# Designing a nanobody against a Saprospirales glyoxalase

The target is a glyoxalase from a Saprospirales bacterium, or possibly one domain of it: MIRKETIAALRPDIPSIKRLESMTDIEKFQNDVIRPILKYQHDVIVGYAISKAVNRNSKFPNLIAIEKERYLDKVTLKDSKIKQELNGMVLGLMTVEEMNKYLAIESEYKRRINTMIRERIVSTF

The starting binder is a nanobody (VHH): QVQLQESGGGLVQAGGSLRLSCAVSGISLIYSLVYWYRQAPGKQRELVAIIVGIRLQIYADSAKGRFTISRDNTKNTVYLQMDNLKPEDTAVYYCNALYNKKDYWGQGTQVTVSS

A model of the two together, with the target as the first chain:
Amino acid sequence: MIRKETIAALRPDIPSIKRLESMTDIEKFQNDVIRPILKYQHDVIVGYAISKAVNRNSKFPNLIAIEKERYLDKVTLKDSKIKQELNGMVLGLMTVEEMNKYLAIESEYKRRINTMIRERIVSTF
Amino acid sequence: QVQLQESGGGLVQAGGSLRLSCAVSGISLIYSLVYWYRQAPGKQRELVAIIVGIRLQIYADSAKGRFTISRDNTKNTVYLQMDNLKPEDTAVYYCNALYNKKDYWGQGTQVTVSS
């Protein structure tokens, strides 16, 4: 099985996504590529962020839920190395064709991926 | 009403094993974060293990290699398998679930490891 077919087969269905004819190409890419990858990577993405917080702040495990969320949002997810590694967890599961689309407007997709990763992590709390 | 109930504690000799259970009601564990903590007399509560989603496991250094966190979604239960127990593992063990910006705690189960 070639890489393209293997990657497509990994992606879970997301029934809550509404696909409208009026969606832009960017919105289609988000719904067809980014959201399925994020759902597939959920445990890895969330677990990585929590592990970094646990290892870097001895008080983090004893924070209450809202404080843990704030620490992840305001400290952990502001670290450039952590953000880059989290982005890599999404980019690495793109096909070559999808990577070409990503690179063509990289700044726009990078910003959207960063936002969606953040929302996934903080919504866990 | 979200409720957590720990069980499986008791007295065990050093080198022995125990399996703790955390039965959860009122929420689904599928997307929940579940933590095991312990607290020895006169000490602060400390993290033992975290399960993220289905299978991602994070361990405190004191637990690595000896303890295993797992879950059974059909029973809505999280487990802590504790092997090669040592007297310093003596503590009350608590499970904690995070849901909708709130912490939910069980009442704890005592683990006592005799030398």

The site is mostly helical. It takes in target residues from K39 to V54 and from F60 to E69, along with R120, T124 and the terminal F125. Numbering runs sequentially along each chain and follows no antibody scheme.

All structures and binding effects here are model predictions, not experimental findings. Each trial alters the baseline, the best binder so far, and changes carry forward only where stated.

## Trial 1

Problem: Would D103N, in CDR3, be predicted to disrupt binding to the target?

Solution: Yes, modelled binding weakens. D103 packs against target I64 and A65 and hydrogen-bonds to the A65 backbone, whereas asparagine only grazes A65. Other contacts slip too, including the backbone hydrogen bond from binder I54 to target D43. The charged carboxylate is probably the better partner for the A65 backbone.

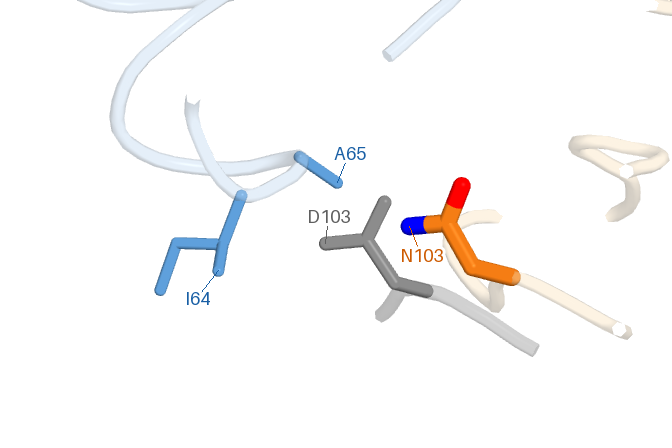
D103N beside target I64 and A65, with the old side chain gray, the new one orange and target residues blue. These views use one predicted model apiece and draw its polar contacts as dashes; only those that persist from model to model count as bonds in the text.

## Trial 2

Problem: What is your verdict on N100F, in CDR3: a help, a hindrance, or neither for predicted binding?

Solution: Neither, really. N100 only brushes target F125, and phenylalanine finds no lasting partner. Some packing against target I64, K68 and E69 disappears at no evident cost. An aromatic ring seems to offer little without a surface to rest on.

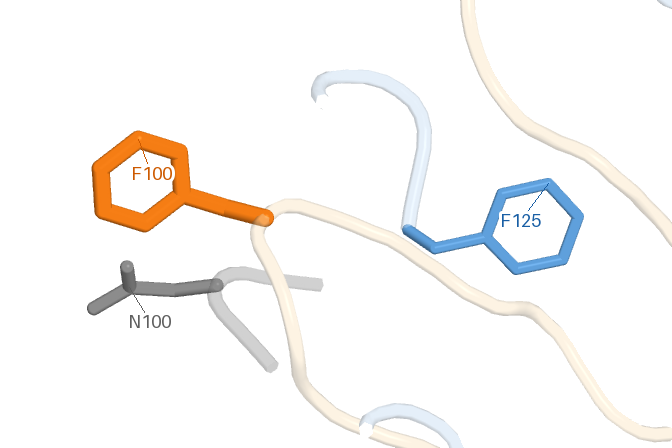
N100F with target F125.

## Trial 3

Problem: Would you expect G53W, in CDR2, to loosen the binder's hold?

Solution: Yes, the predicted hold loosens sharply, and the model cannot place the binder with confidence. G53 lies just within reach of target D43. Tryptophan may be too bulky here, or the loop may need a backbone shape that glycine adopts most easily.

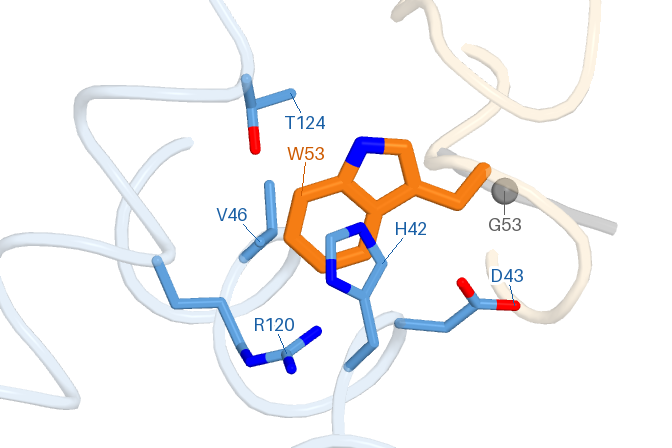
G53W laid onto the baseline pose, with target H42, D43, V46, R120 and T124.

## Trial 4

Problem: In the model, does V52N, in CDR2, tighten or loosen the complex?

Solution: It loosens the modelled complex greatly, leaving no reliable pose. V52 sits against target D43, V46 and G47. Asparagine is similar in size but polar, and this largely nonpolar patch probably cannot satisfy its amide.

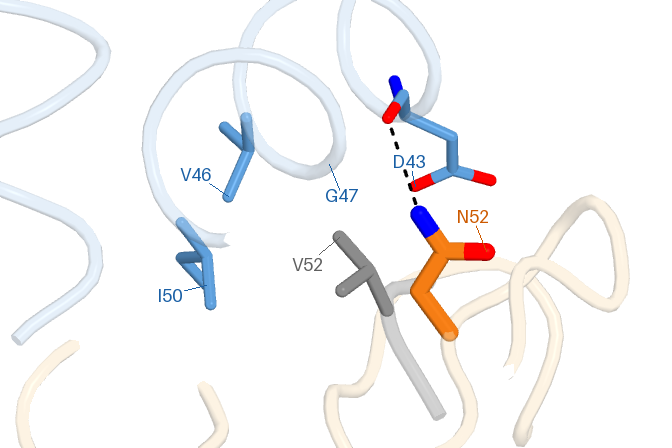
V52N with target D43, V46, G47 and I50.

## Trial 5

Problem: Would L33P in CDR1, together with I58A in CDR2, disrupt predicted binding?

Solution: Yes, severely, and no convincing complex emerges. L33 nestles against target I50, T124 and F125, while I58 covers target G47, I50 and S51. Both replacements remove hydrophobic surface, and proline may also distort the strand. Either or both could be responsible.

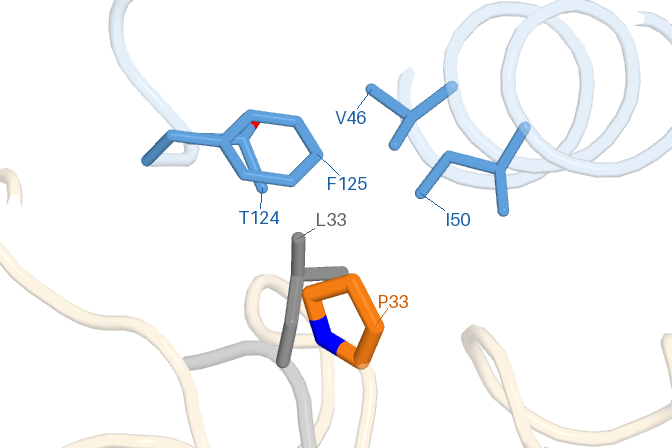
L33P with target V46, I50, T124 and F125.

## Trial 6

Problem: Is the binder's I50F, in CDR2, a help, a hindrance, or neither in the model?

Solution: A major hindrance, with the predicted pose becoming uncertain. Binder I50 lightly touches the target's own I50 and V54. That could look like a gap to fill, but a rigid ring may not fit between the two proteins.

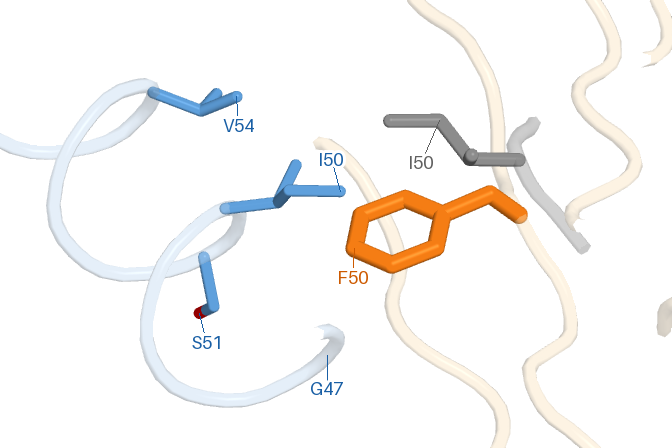
Binder I50F with target G47, I50, S51 and V54.

## Trial 7

Problem: Would you expect Y99G and N100G, both in CDR3, to loosen the hold?

Solution: No, they tighten the predicted hold, and both enter the baseline. The contacts do not explain why: binder position 99 has no stable partner before or after, and position 100 still skims target F125. Glycines might let the loop settle more comfortably, but neither can be credited alone.

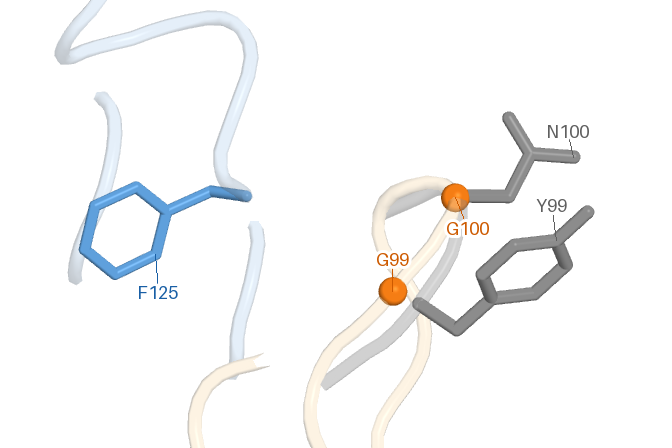
Y99G and N100G with target F125.

## Trial 8

Problem: Does R55E, in CDR2, tighten or loosen the computed complex?

Solution: It tightens the computed complex and joins the baseline. Arginine and glutamate both make only glancing contact with target D43. Simple charge pairing would favor arginine near an aspartate, so the local contacts leave this gain unexplained.

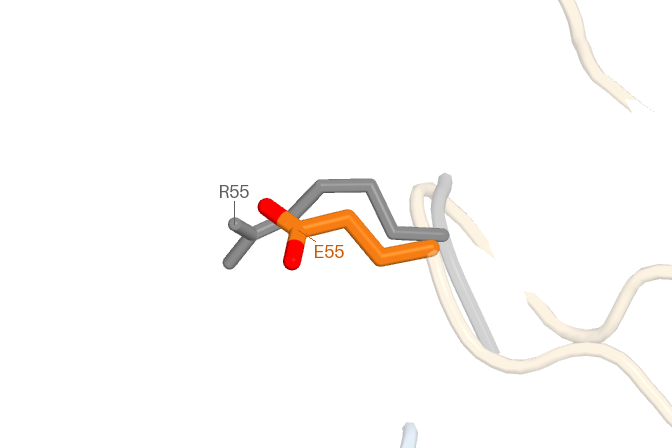
R55E, with no target residue close enough to draw.

## Trial 9

Problem: Would V52H, in CDR2, be expected to disrupt binding?

Solution: Yes, predicted binding suffers badly, and the binder has no dependable placement. Valine rests on target V46 and G47, where the lack of a side chain on G47 allows a close approach. Histidine, like asparagine earlier, brings polar atoms, and it adds bulk. The spot seems to want a compact hydrophobic residue.

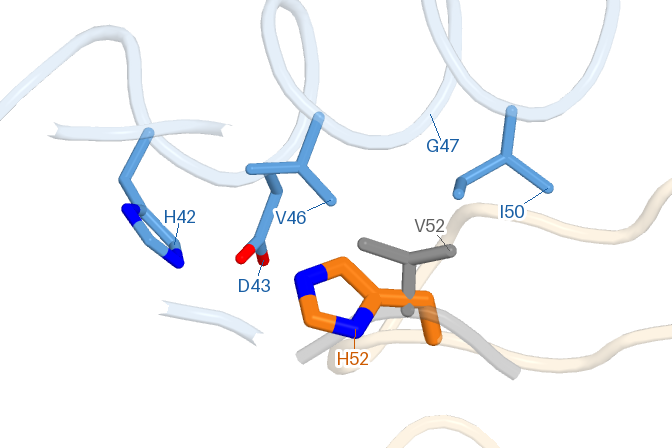
V52H with target H42, D43, V46, G47 and I50.

## Trial 10

Problem: What is your verdict on L56F, in CDR2: help, hindrance, or neither?

Solution: A help to predicted binding, so F56 carries forward. Leucine packs on target D43 and G47, and phenylalanine keeps both while reaching V44. The broad ring plausibly covers more of the helix face. Binder Y31 also gains packing on target K39, although binder E55 now lies near the like-charged target D43.

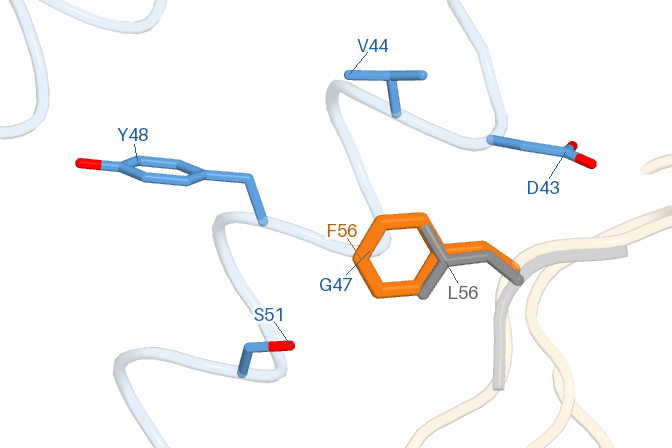
L56F with target D43, V44, G47, Y48 and S51.

## Trial 11

Problem: Would you expect Y31G in CDR1, with K102L in CDR3, to loosen the hold?

Solution: No, the predicted hold is essentially unchanged. Y31 leans on target K39 and H42, whereas glycine merely grazes H42 and T124. Binder position 102 hardly meets target A65 as either lysine or leucine. The tyrosine's packing appears dispensable, unless the two changes offset each other.

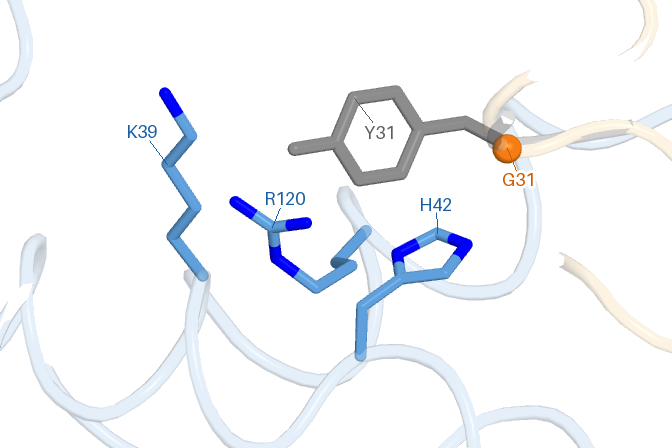
Y31G with target K39, H42 and R120.

## Trial 12

Problem: In the model, do E55D and F56L, both in CDR2, tighten or loosen the complex?

Solution: They loosen the modelled complex. D55 lacks the backbone hydrogen bond that E55 now makes to target D43. L56 keeps target G47 but gives up D43 and V44, and binder Y31 leaves target K39. Undoing the favorable L56F probably contributes, while the share due to E55D is unknown.

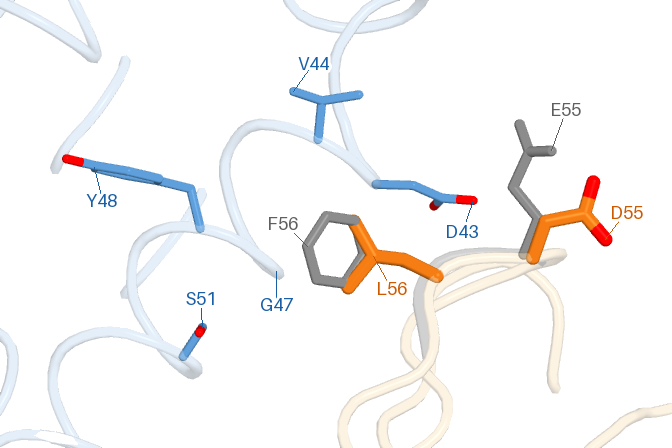
E55D and F56L with target D43, V44, G47, Y48 and S51.

## Trial 13

Problem: Would K101R, in CDR3, disrupt predicted binding?

Solution: No, modelled binding looks undisturbed. Both residues pack on target I66 and E69, form a salt bridge with E69, and hydrogen-bond backbone to backbone with target F125. Binder D103 loses its packing on target I64 without apparent penalty. Either long, positive side chain seems to serve.

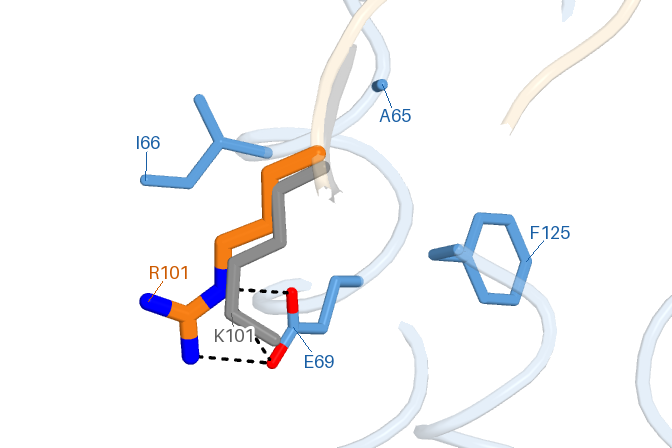
K101R with target A65, I66, E69 and F125.

## Trial 14

Problem: Are G100Y and K101R together, in CDR3, a help, a hindrance, or neither?

Solution: Neither, by prediction. R101 again preserves the lysine's interactions, and tyrosine touches target F125 as faintly as glycine does. Since K101R alone is neutral, G100Y appears neutral too, suggesting that position 100 need not be glycine.

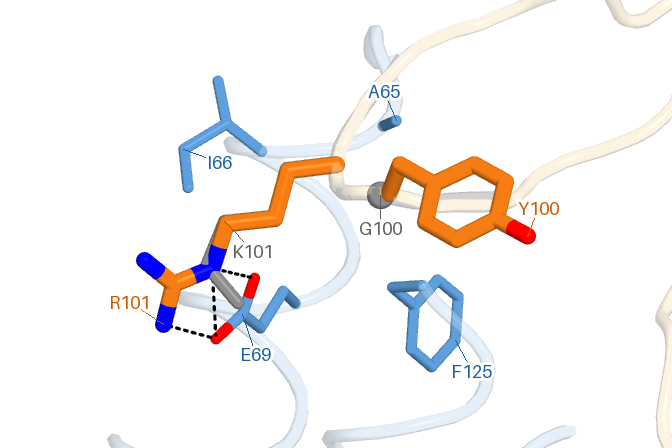
G100Y and K101R with target A65, I66, E69 and F125.

## Trial 15

Problem: Would you expect the binder's I50L in CDR2, with G100A in CDR3, to loosen the hold?

Solution: Yes, the predicted hold loosens. Leucine packs more fully on target I50 but no longer brushes V54. Alanine stays at the fringe of target F125, and binder D103 loses its packing on target I64. Position 100 tolerates larger residues and binder position 50 rejects phenylalanine, so I50L is the likelier cause, though it is not tested alone.

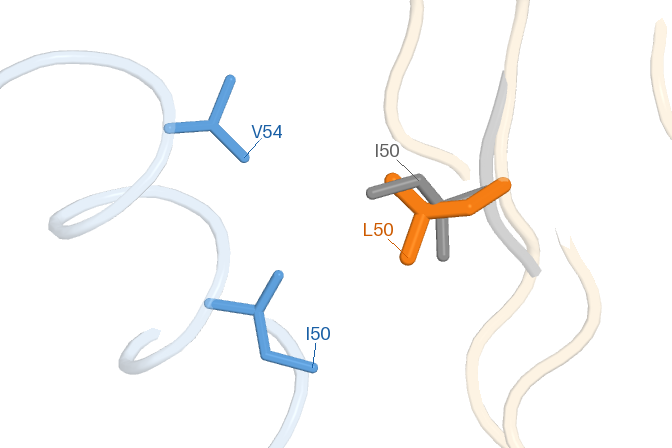
Binder I50L with target I50 and V54.

## Trial 16

Problem: Does I54Y, in CDR2, tighten or loosen the computed complex?

Solution: Neither, as the computed complex holds about as well. Both residues hydrogen-bond to target D43 through their backbone, which probably explains why the side chain matters little. Binder Y31 loses its packing on target K39, another sign that this contact is optional.

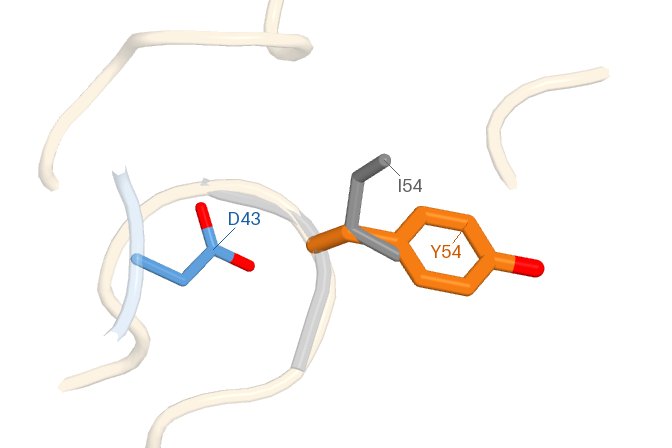
I54Y with target D43.

## Trial 17

Problem: Would Y31D in CDR1, combined with G53D in CDR2, disrupt predicted binding?

Solution: Yes, drastically, and the model settles on no trustworthy pose. In the baseline, Y31 packs on target K39 and H42, and G53 lies at the edge of target D43. As with tryptophan, a side chain at position 53 may crowd or strain the loop, and aspartate could also repel D43. That makes G53D the stronger suspect, but Y31D may contribute.

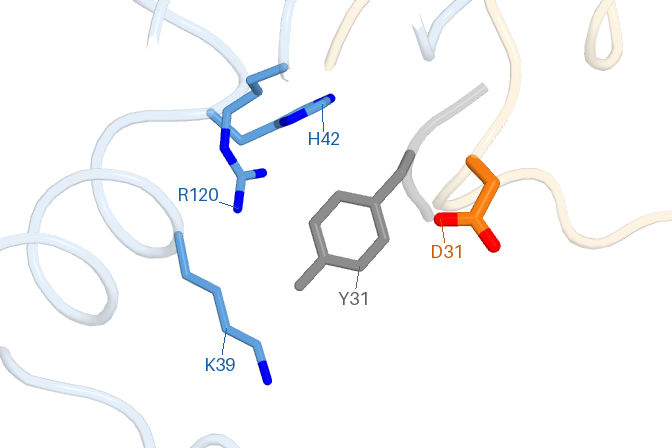
Y31D laid onto the baseline pose, with target K39, H42 and R120.

## Trial 18

Problem: What is your verdict on Y35R, in CDR1: help, hindrance, or neither?

Solution: A large hindrance to predicted binding, with no credible pose remaining. Y35 packs against target K68, whose long hydrocarbon stem suits an aromatic ring. Arginine removes that ring and probably sets one positive charge against another.

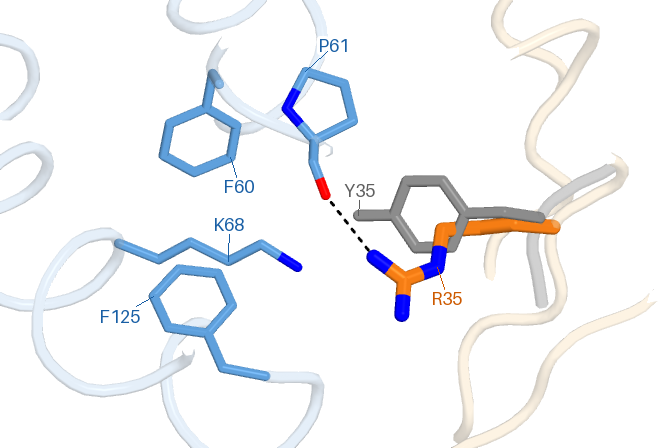
Y35R with target F60, P61, K68 and F125.

## Trial 19

Problem: Would you expect I30L, in CDR1, to loosen the hold?

Solution: No, the predicted hold stays about the same. Isoleucine scarcely reaches target D43, and leucine makes no persistent contact. The position seems too peripheral for this swap to matter.

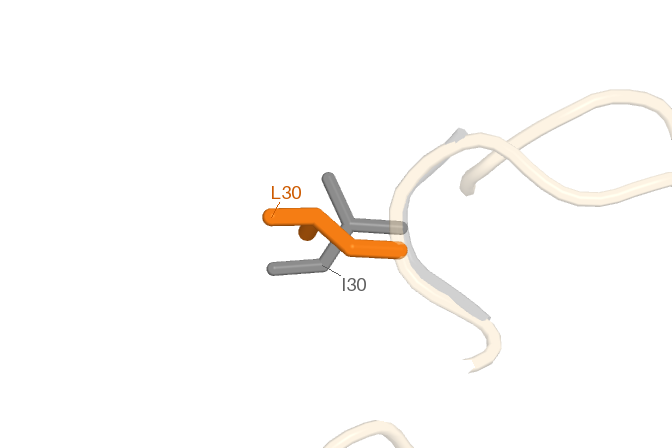
I30L, with no target residue close enough to draw.

## The final design

The best design is the baseline from trial 10, carrying R55E, L56F, Y99G and N100G: QVQLQESGGGLVQAGGSLRLSCAVSGISLIYSLVYWYRQAPGKQRELVAIIVGIEFQIYADSAKGRFTISRDNTKNTVYLQMDNLKPEDTAVYYCNALGGKKDYWGQGTQVTVSS

It is predicted to bind far better than the starting nanobody, and its modelled interface is confident.

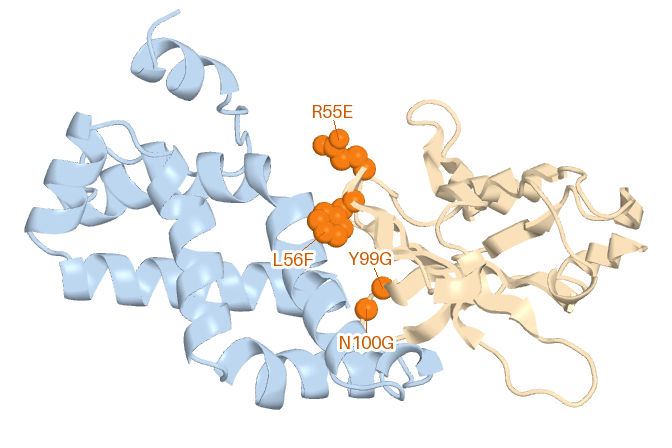
The whole final complex, with the target pale blue, the binder pale orange and side chains that differ from the start as orange spheres.

## What this target wants from a binder

Along the target helix from D43 to S51, the predictions favor closely fitted hydrophobic residues: a compact valine at binder position 52, an aromatic phenylalanine at 56 and isoleucine at 50. Binder L33 and I58 flank target I50 and are worth keeping, though they are only tested together. Glycine is favored at binder position 53 and, for unclear reasons, glutamate over arginine at 55.

Toward target I64 to E69, the model favors tyrosine at binder position 35 against K68, aspartate at 103 for the A65 backbone, and lysine or arginine at 101 opposite E69. Binder L98 packs on target F125, and framework residues Y37, R45 and L47 engage target P61 and N62, but none of these is varied.

The glycine pair at binder positions 99 and 100 is predicted to help, although 100 accepts other residues. Positions 30 and 54, and probably 31 and 102, also allow some freedom. The predictions argue against polar residues at 52, bulk at 50 or 53, a positive charge at 35, removing the charge at 103, and stripping hydrophobic surface from 33 and 58 together.